Biochemist: The target is a DUF2294 family protein from Halanaerobiaceae.

Target sequence: MSKQLGYMIRQFRERKSISQQELSEISGLSQSFISSIENNLKSPTIRSLKELAQALDISHEELVKTALFPEKYIDVIKKNNLITGLNASIAKLYKYVIGTGPKRITTDIYKDVVIIRLKPYVSPILEQLSKSSEGKNILSNLARYLFDSYKVEFNKILNEYIGIKVDNIYCDYSNINEILLINIFSEEIL

Starting binder: MSKEEIKKKLKKFFMEILKLIMKQSKDGELIKEFFKYMEKILSPKFGPKEVKEIIREVYQEFKKLR

Predicted complex (target, then binder):
Amino acid sequence: MSKQLGYMIRQFRERKSISQQELSEISGLSQSFISSIENNLKSPTIRSLKELAQALDISHEELVKTALFPEKYIDVIKKNNLITGLNASIAKLYKYVIGTGPKRITTDIYKDVVIIRLKPYVSPILEQLSKSSEGKNILSNLARYLFDSYKVEFNKILNEYIGIKVDNIYCDYSNINEILLINIFSEEIL
Amino acid sequence: MSKEEIKKKLKKFFMEILKLIMKQSKDGELIKEFFKYMEKILSPKFGPKEVKEIIREVYQEFKKLR
């Protein structure tokens, strides 16, 4: 019926990091109706599909095409499953490297680039050290050293999920609340 | 990198950070928090006995700075 449409609407919503209640407020549709659509209990009308597309900031035309030709858009589902598995494995290695898990991890894949955003828990000592340029530099160098020291392990994870060898890992701790792992590949990923 | 190289480099970073804490603050609580932070970084990589030894070595070197 519309099983893939409901799943894809959920994936678009989750990619924007908004709740069903937040989507309800933006779209003007009830939360229960949105839940029913995402769980494939009800089919959206053309009007409600348009309202969902506007709220999710995606093309109304693309969302309608997905509803009509779901097999053509199966790659969105595969990409999200890939990202979920990748994030779980990266978060586990992050805990080994840093000693605690990340507060949040998000991953974006675009052509030949993977961007993994790791938000650490910031303890009082890290916050204090980050107040000076000297402290920021030491923390950034430590983070870079730790990630570089385990780059073989990070590369194995990326190869397992993406199948392409990783050439570089860049770490930027100067964004006090975020660590960026940026990987560039020799060919398009998806 | 070998575990020995990682241990040596981490001890250098830990000492640099301890020196900076002493420069910025006289608060002994920040020093205690940093030793807890060192344990968190070390514990997944080294066994419990080795972690205690590394922390003891850093603490002894830190005492010479005071």

Structural biologist: All the structures and binding outcomes here are computed predictions, not laboratory measurements.

Biochemist: What happens in the first trial, with the binder's glutamine 24 to arginine and lysine 45 to asparagine?

Structural biologist: The calculation strongly disfavors it and finds no reliable binding pose. In the starting design, our reference, Gln24 hydrogen-bonds to the target's Ser132. Lys45 hydrogen-bonds to the target's backbone at Tyr96 and Val97, and lies against both and Tyr150. Asparagine may be too short for that job, but either change could be responsible.

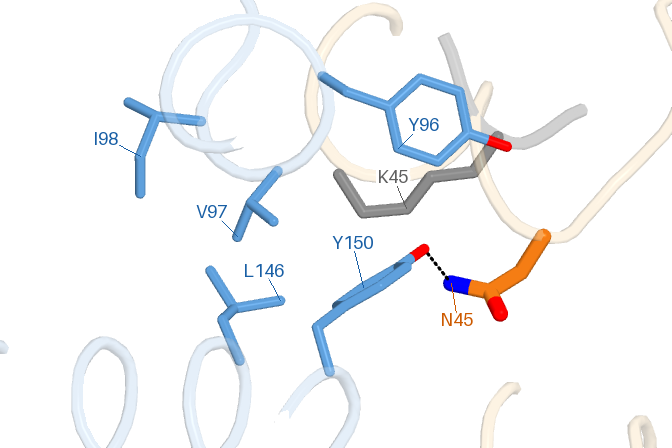
Lysine 45 to asparagine near the target's Tyr96, Val97 and Tyr150, with the old side chain gray, the new one orange and target residues blue. The close-ups each come from a single predicted structure, whose polar contacts are dashed; the text goes by what most predictions agree on, which may be fewer bonds.

Biochemist: And serine 25 to threonine with tyrosine 37 to glutamate?

Structural biologist: This pair is favored and becomes the reference. Binder position 25, in a loop, makes no lasting target contact either way. In the second helix, Tyr37 rests on the target's Leu126, whereas Glu37 hydrogen-bonds to its Ser123. The binder's Glu33 also gains contacts with the target's Pro124 and Ile125 backbone, and its Ile41 with Leu146. A carboxylate suits a serine hydroxyl, so Glu37 is the likelier contributor, though it isn't tested alone.

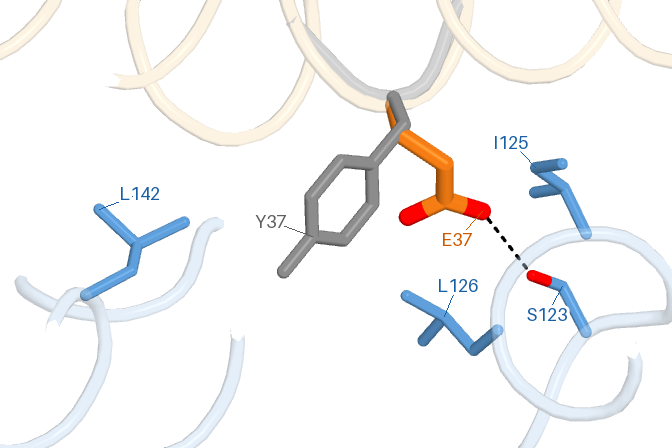
Tyrosine 37 to glutamate beside the target's Ser123 and Leu126.

Biochemist: What about phenylalanine 34 to leucine with proline 44 to asparagine?

Structural biologist: The calculation disfavors them. Leu34 sits against the target's Ile125, which Phe34 only grazes. Asn44 keeps proline's contact with the target's Tyr96 and adds hydrogen bonds to the backbone there and at Lys95. Gln24 gains one to the target's Gln128. However, the binder's Glu33 and Glu37 lose their hydrogen bonds and Ile41 leaves the target's Leu146, which may outweigh the gains.

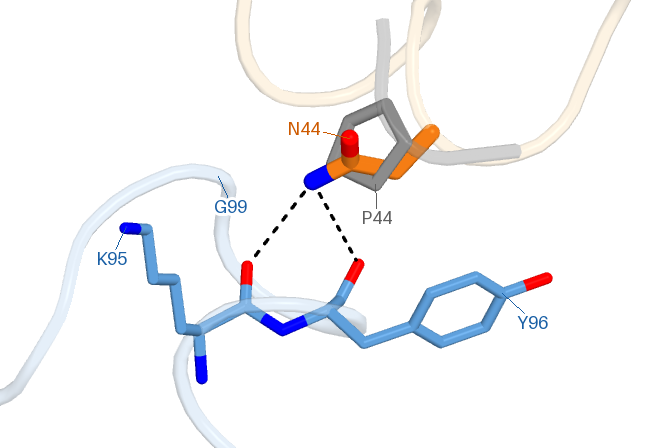
Proline 44 to asparagine beside the target's Lys95, Tyr96 and Gly99.

Biochemist: Suppose proline 44 to asparagine comes with glutamate 33 to aspartate instead?

Structural biologist: The prediction is about level, so the reference stays. Asn44 makes the same bonds again. The shorter Asp33 still touches the target's Ile125 but loses the backbone bond and Pro124, while the binder's Ile17 leaves the target's Leu129. That casts some suspicion on Leu34 in the previous trial.

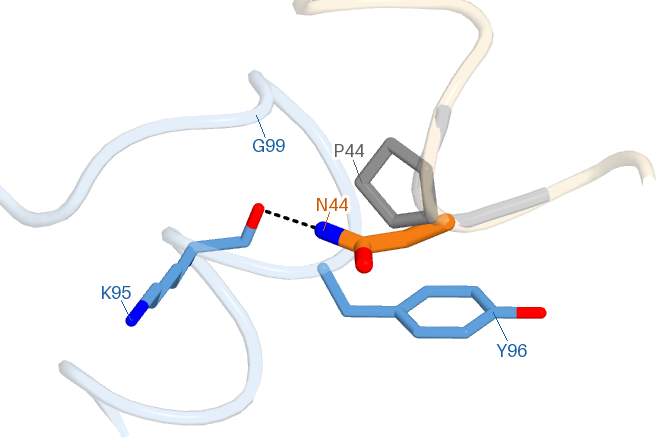
Proline 44 to asparagine, with the target's Lys95, Tyr96 and Gly99.

Biochemist: How does isoleucine 21 to leucine fare with glutamate 33 to tryptophan?

Structural biologist: It is neither favored nor disfavored, and neither change is kept. In the first helix, Leu21 holds on to the target's Leu129 and trades Ile125 for Gln128. Trp33 covers the target's Pro124 and Ile125 without glutamate's hydrogen bond, so that bond seems dispensable.

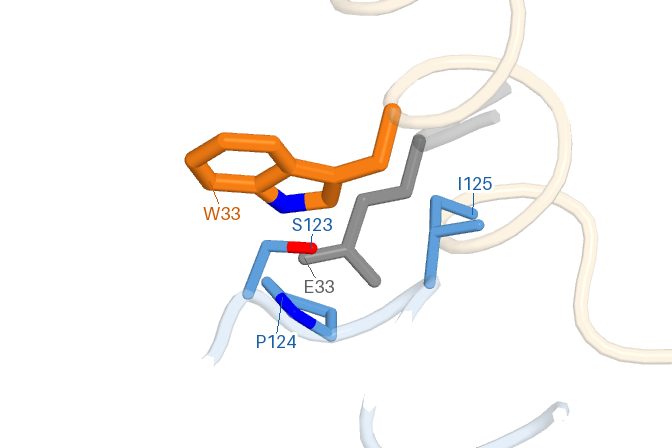
Glutamate 33 to tryptophan beside the target's Pro124 and Ile125.

Biochemist: Next, glutamate 5 to histidine and phenylalanine 34 to aspartate?

Structural biologist: These are heavily disfavored, with no dependable pose. In the reference, Glu5 only brushes the target's Tyr145, and Phe34 its Ile125, so lost contacts explain little. Possibly a charge at 34 disturbs the binder's own hydrophobic packing.

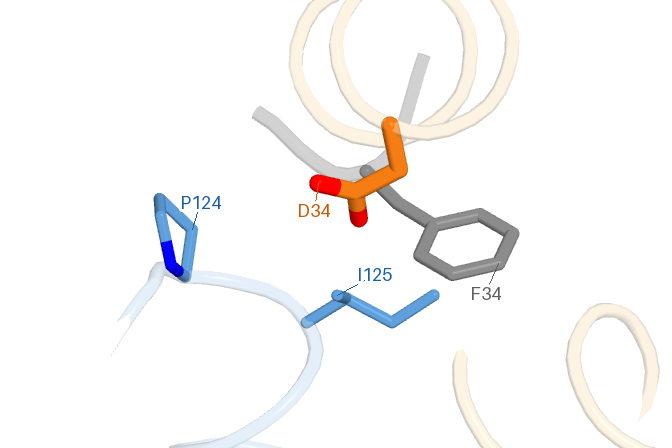
Phenylalanine 34 to aspartate near the target's Pro124 and Ile125.

Biochemist: And leucine 20 to methionine with phenylalanine 34 to tryptophan?

Structural biologist: The calculation comes out strongly against them and cannot place the binder with confidence. Leu20 normally nestles among the target's Leu129, Glu134 and Ile138. Flexible methionine might fit there less well, or tryptophan might crowd position 34, although both preserve hydrophobic character.

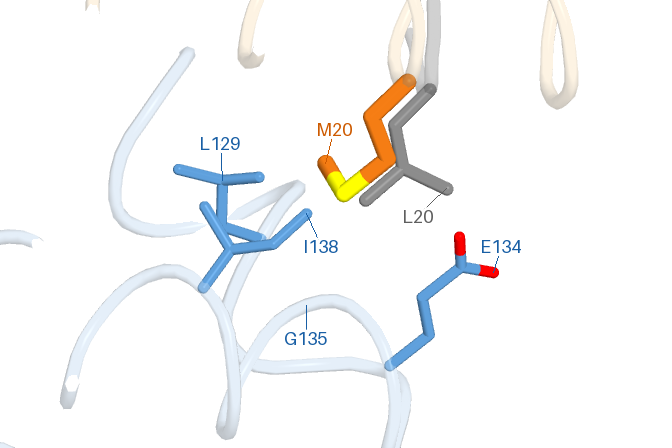
Leucine 20 to methionine among the target's Leu129, Glu134 and Ile138.

Biochemist: What of isoleucine 21 to methionine with glutamate 33 to tyrosine?

Structural biologist: That is sharply disfavored, and no trustworthy pose emerges. The reference's Ile21 spans the target's Ile125 and Leu129, with Glu33 also on Ile125. Since leucine and tryptophan are tolerated at these positions, size alone offers no clear explanation.

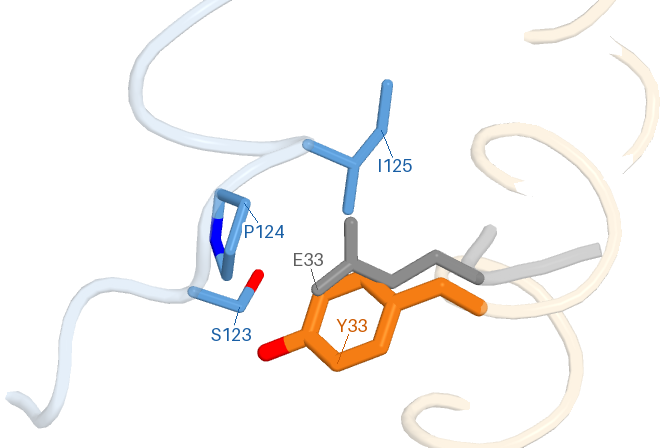
Glutamate 33 to tyrosine, overlaid on the reference pose near the target's Pro124 and Ile125.

Biochemist: Then leucine 20 to phenylalanine and glutamate 33 to glutamine?

Structural biologist: The pair is disfavored. Phe20 extends leucine's contacts to the target's Gln128 and Gly135, while Gln33 retains only Pro124. The binder's Ile21, Gln24 and Ile41 lose the target's Leu129, Ser132 and Leu146, respectively. The ring may be gaining contact at its neighbors' expense.

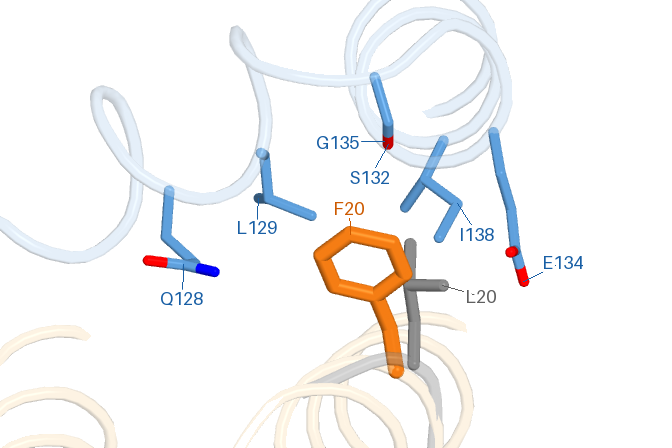
Leucine 20 to phenylalanine among the target's Gln128, Leu129, Glu134, Gly135 and Ile138.

Biochemist: What does isoleucine 6 to methionine do alongside glutamate 33 to aspartate?

Structural biologist: The calculation favors this, and both changes enter the reference. Ile6 only skims the target's Tyr145 and Tyr150, whereas Met6 settles against Tyr150. A long, sulfur-bearing side chain suits an aromatic ring. Asp33 again keeps just the target's Ile125. It brings no gain when paired with Asn44, so methionine is the more plausible source, though neither change is isolated.

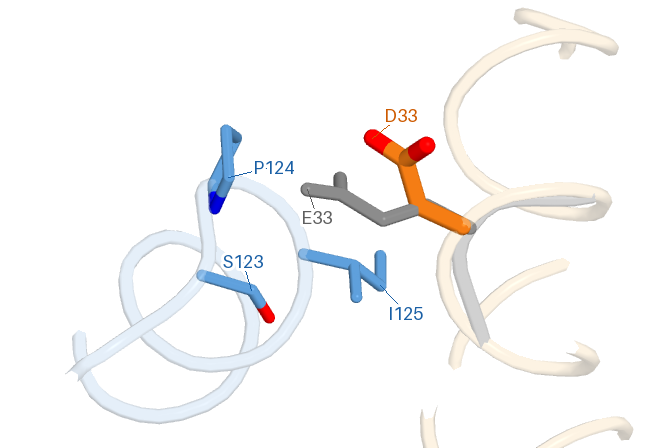
Glutamate 33 to aspartate beside the target's Pro124 and Ile125.

Biochemist: How about methionine 1 to proline with glutamine 24 to glutamate?

Structural biologist: They are strongly disfavored, leaving the pose uncertain. In the reference, Met1 touches the target's Tyr145 and Gln24 bonds to its Ser132. Glutamate lacks the amide's hydrogen-bond donor and might be repelled by the target's Glu134.

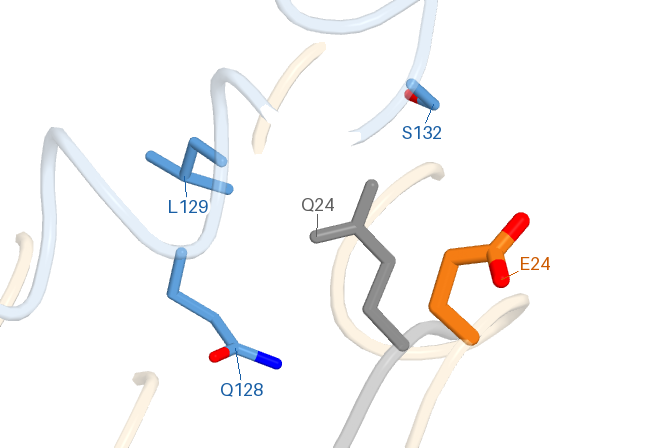
Glutamine 24 to glutamate near the target's Gln128, Leu129 and Ser132.

Biochemist: And leucine 10 to isoleucine with leucine 20 to phenylalanine?

Structural biologist: This trial is disfavored by a wide margin. Binder position 10 shifts from the target's Tyr145 to Leu146, and Phe20 adds Gly135 and Ile138. Despite some gains elsewhere, the binder's Ile21 again loses the target's Leu129, Asp33 leaves Ile125, and Glu37 loses its bond to Ser123.

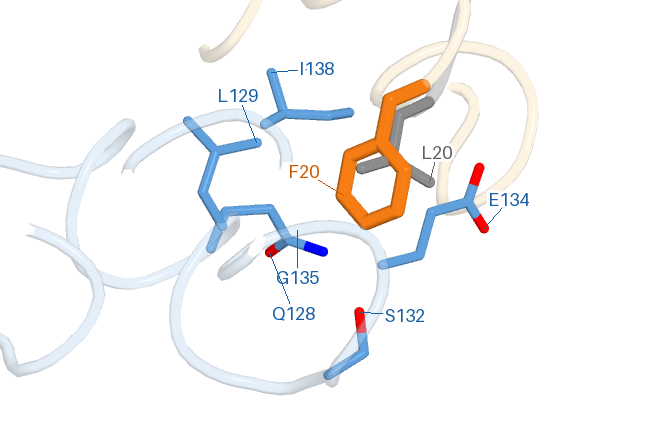
Leucine 20 to phenylalanine, with the target's Leu129, Glu134, Gly135 and Ile138.

Biochemist: What if it's leucine 10 to valine and leucine 20 to tryptophan?

Structural biologist: Again the calculation strongly disfavors it. The smaller Val10 hardly reaches the target's Tyr145 and Leu146. Trp20 spreads over the target from Gln128 to Ile138, yet the same three contacts disappear. A ring at 20 may shift how both helices sit, although isoleucine and valine, which suit helices less well than leucine, could share the blame.

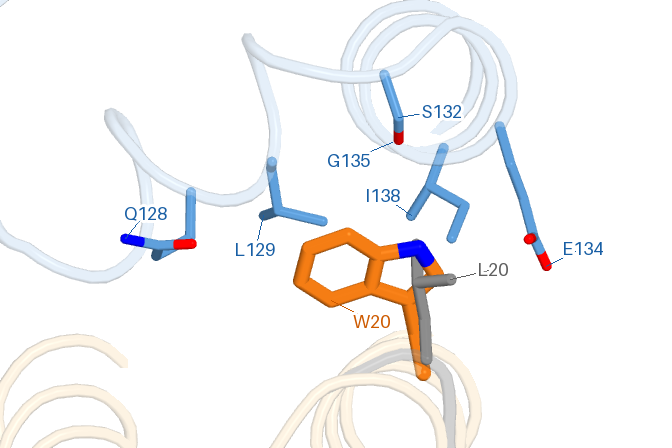
Leucine 20 to tryptophan among the target's Gln128, Leu129, Glu134, Gly135 and Ile138.

Biochemist: What comes of methionine 1 to proline with methionine 6 to leucine?

Structural biologist: The calculation is essentially indifferent, so neither is kept. Pro1 meets the target's Ser149 instead of Tyr145. Leu6 moves from the target's Tyr150 to Tyr145, which the binder's Leu10 gives up. With proline tolerated here, Glu24 looks the likelier cause of the earlier lost pose.

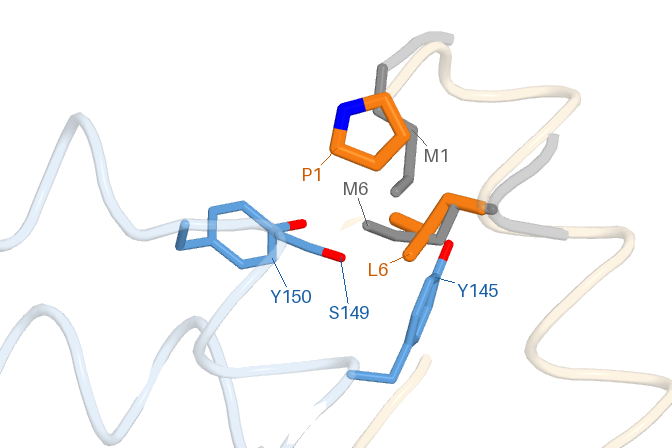
Methionine 6 to leucine and methionine 1 to proline near the target's Tyr145, Ser149 and Tyr150.

Biochemist: And methionine 6 to leucine with glutamate 16 to glutamine?

Structural biologist: There is no appreciable difference, and the reference stands. Leu6 again takes over the target's Tyr145 from Leu10, and Gln16 has only a faint contact with the target's Ile138, where Glu16 rests. Either tyrosine seems an acceptable partner for position 6.

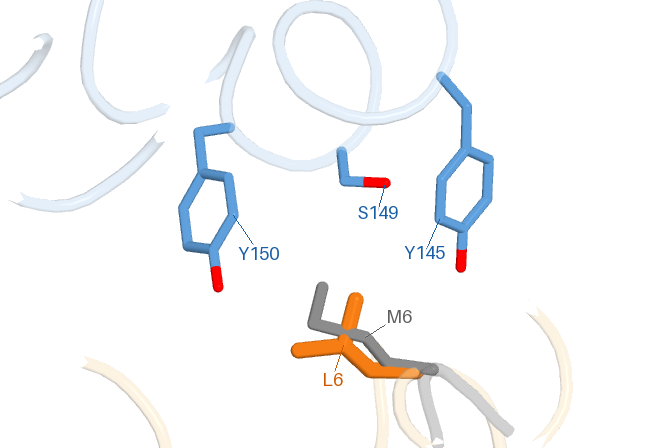
Methionine 6 to leucine beside the target's Tyr145 and Tyr150.

Biochemist: How does methionine 1 to proline do with isoleucine 21 to threonine?

Structural biologist: It comes out roughly even and is not carried forward. Pro1 again meets the target's Ser149, and the smaller Thr21 keeps Ile125 but not Leu129. The binder's Glu37 loses its bond to the target's Ser123, while Leu20 gains Ile138 and Leu30 gains Gln128, perhaps compensating. So losing the Leu129 and Ser123 contacts cannot by itself explain the results with rings at 20.

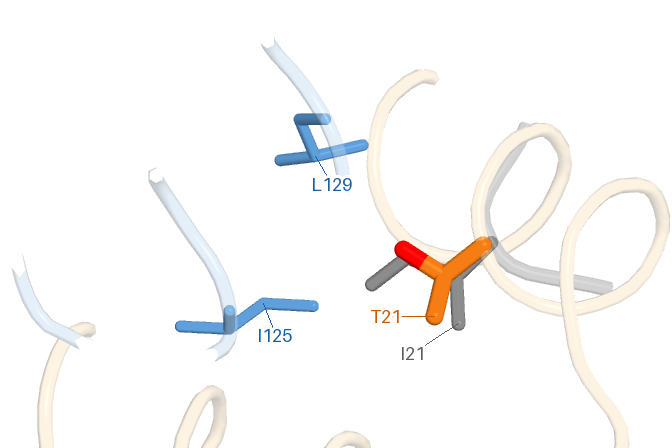
Isoleucine 21 to threonine beside the target's Ile125 and Leu129.

Biochemist: What about phenylalanine 13 to glutamine with isoleucine 17 to tryptophan?

Structural biologist: These are heavily disfavored, with no convincing pose. The reference's Phe13 lies against the target's Asn141, Leu142 and Tyr145, and Ile17 against its Ile138. Polar glutamine probably covers that largely hydrophobic surface poorly, and tryptophan may be too bulky.

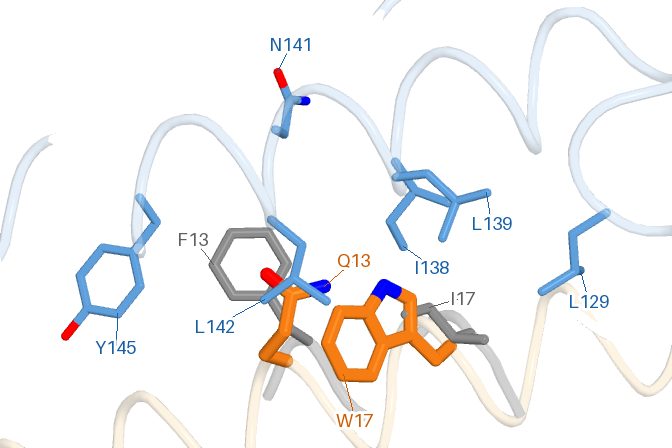
Isoleucine 17 to tryptophan and phenylalanine 13 to glutamine, overlaid on the reference pose near the target's Ile138, Leu142 and Tyr145.

Biochemist: Which design is best overall?

Structural biologist: The one carrying isoleucine 6 to methionine, serine 25 to threonine, glutamate 33 to aspartate and tyrosine 37 to glutamate. It is favored over the start, with a confidently predicted interface.

Final binder: MSKEEMKKKLKKFFMEILKLIMKQTKDGELIKDFFKEMEKILSPKFGPKEVKEIIREVYQEFKKLR

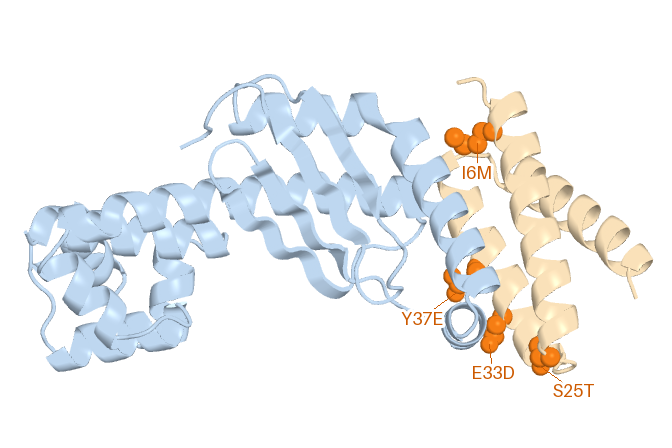
The final complex, with the target pale blue, the binder pale orange and side chains that differ from the start as orange spheres.

Biochemist: So what does this target want from a binder?

Structural biologist: The predictions favor a hydrophobic stripe along the binder's first helix: methionine or leucine at 6, Leu10 and Phe13 by the target's Tyr145 and Tyr150, then Ile17, Leu20 and Ile21 along its Ile138, Leu129 and Ile125. In the second helix, they favor keeping Phe34 by the target's Ile125, and Ile41 meets Leu146. The preferred polar contacts run from the binder's Gln24 to Ser132, Glu37 to Ser123, and Lys45 to the backbone of Tyr96 and Val97.

Binder positions 1, 21, 33 and 44 accept some substitutions. The predictions argue against rings at 20, a charge at 24, and replacing Leu10, Phe13, Ile17, Phe34 or Lys45, though each warning rests on paired changes. They favor residues that fit with their neighbors over those that simply touch more of the target.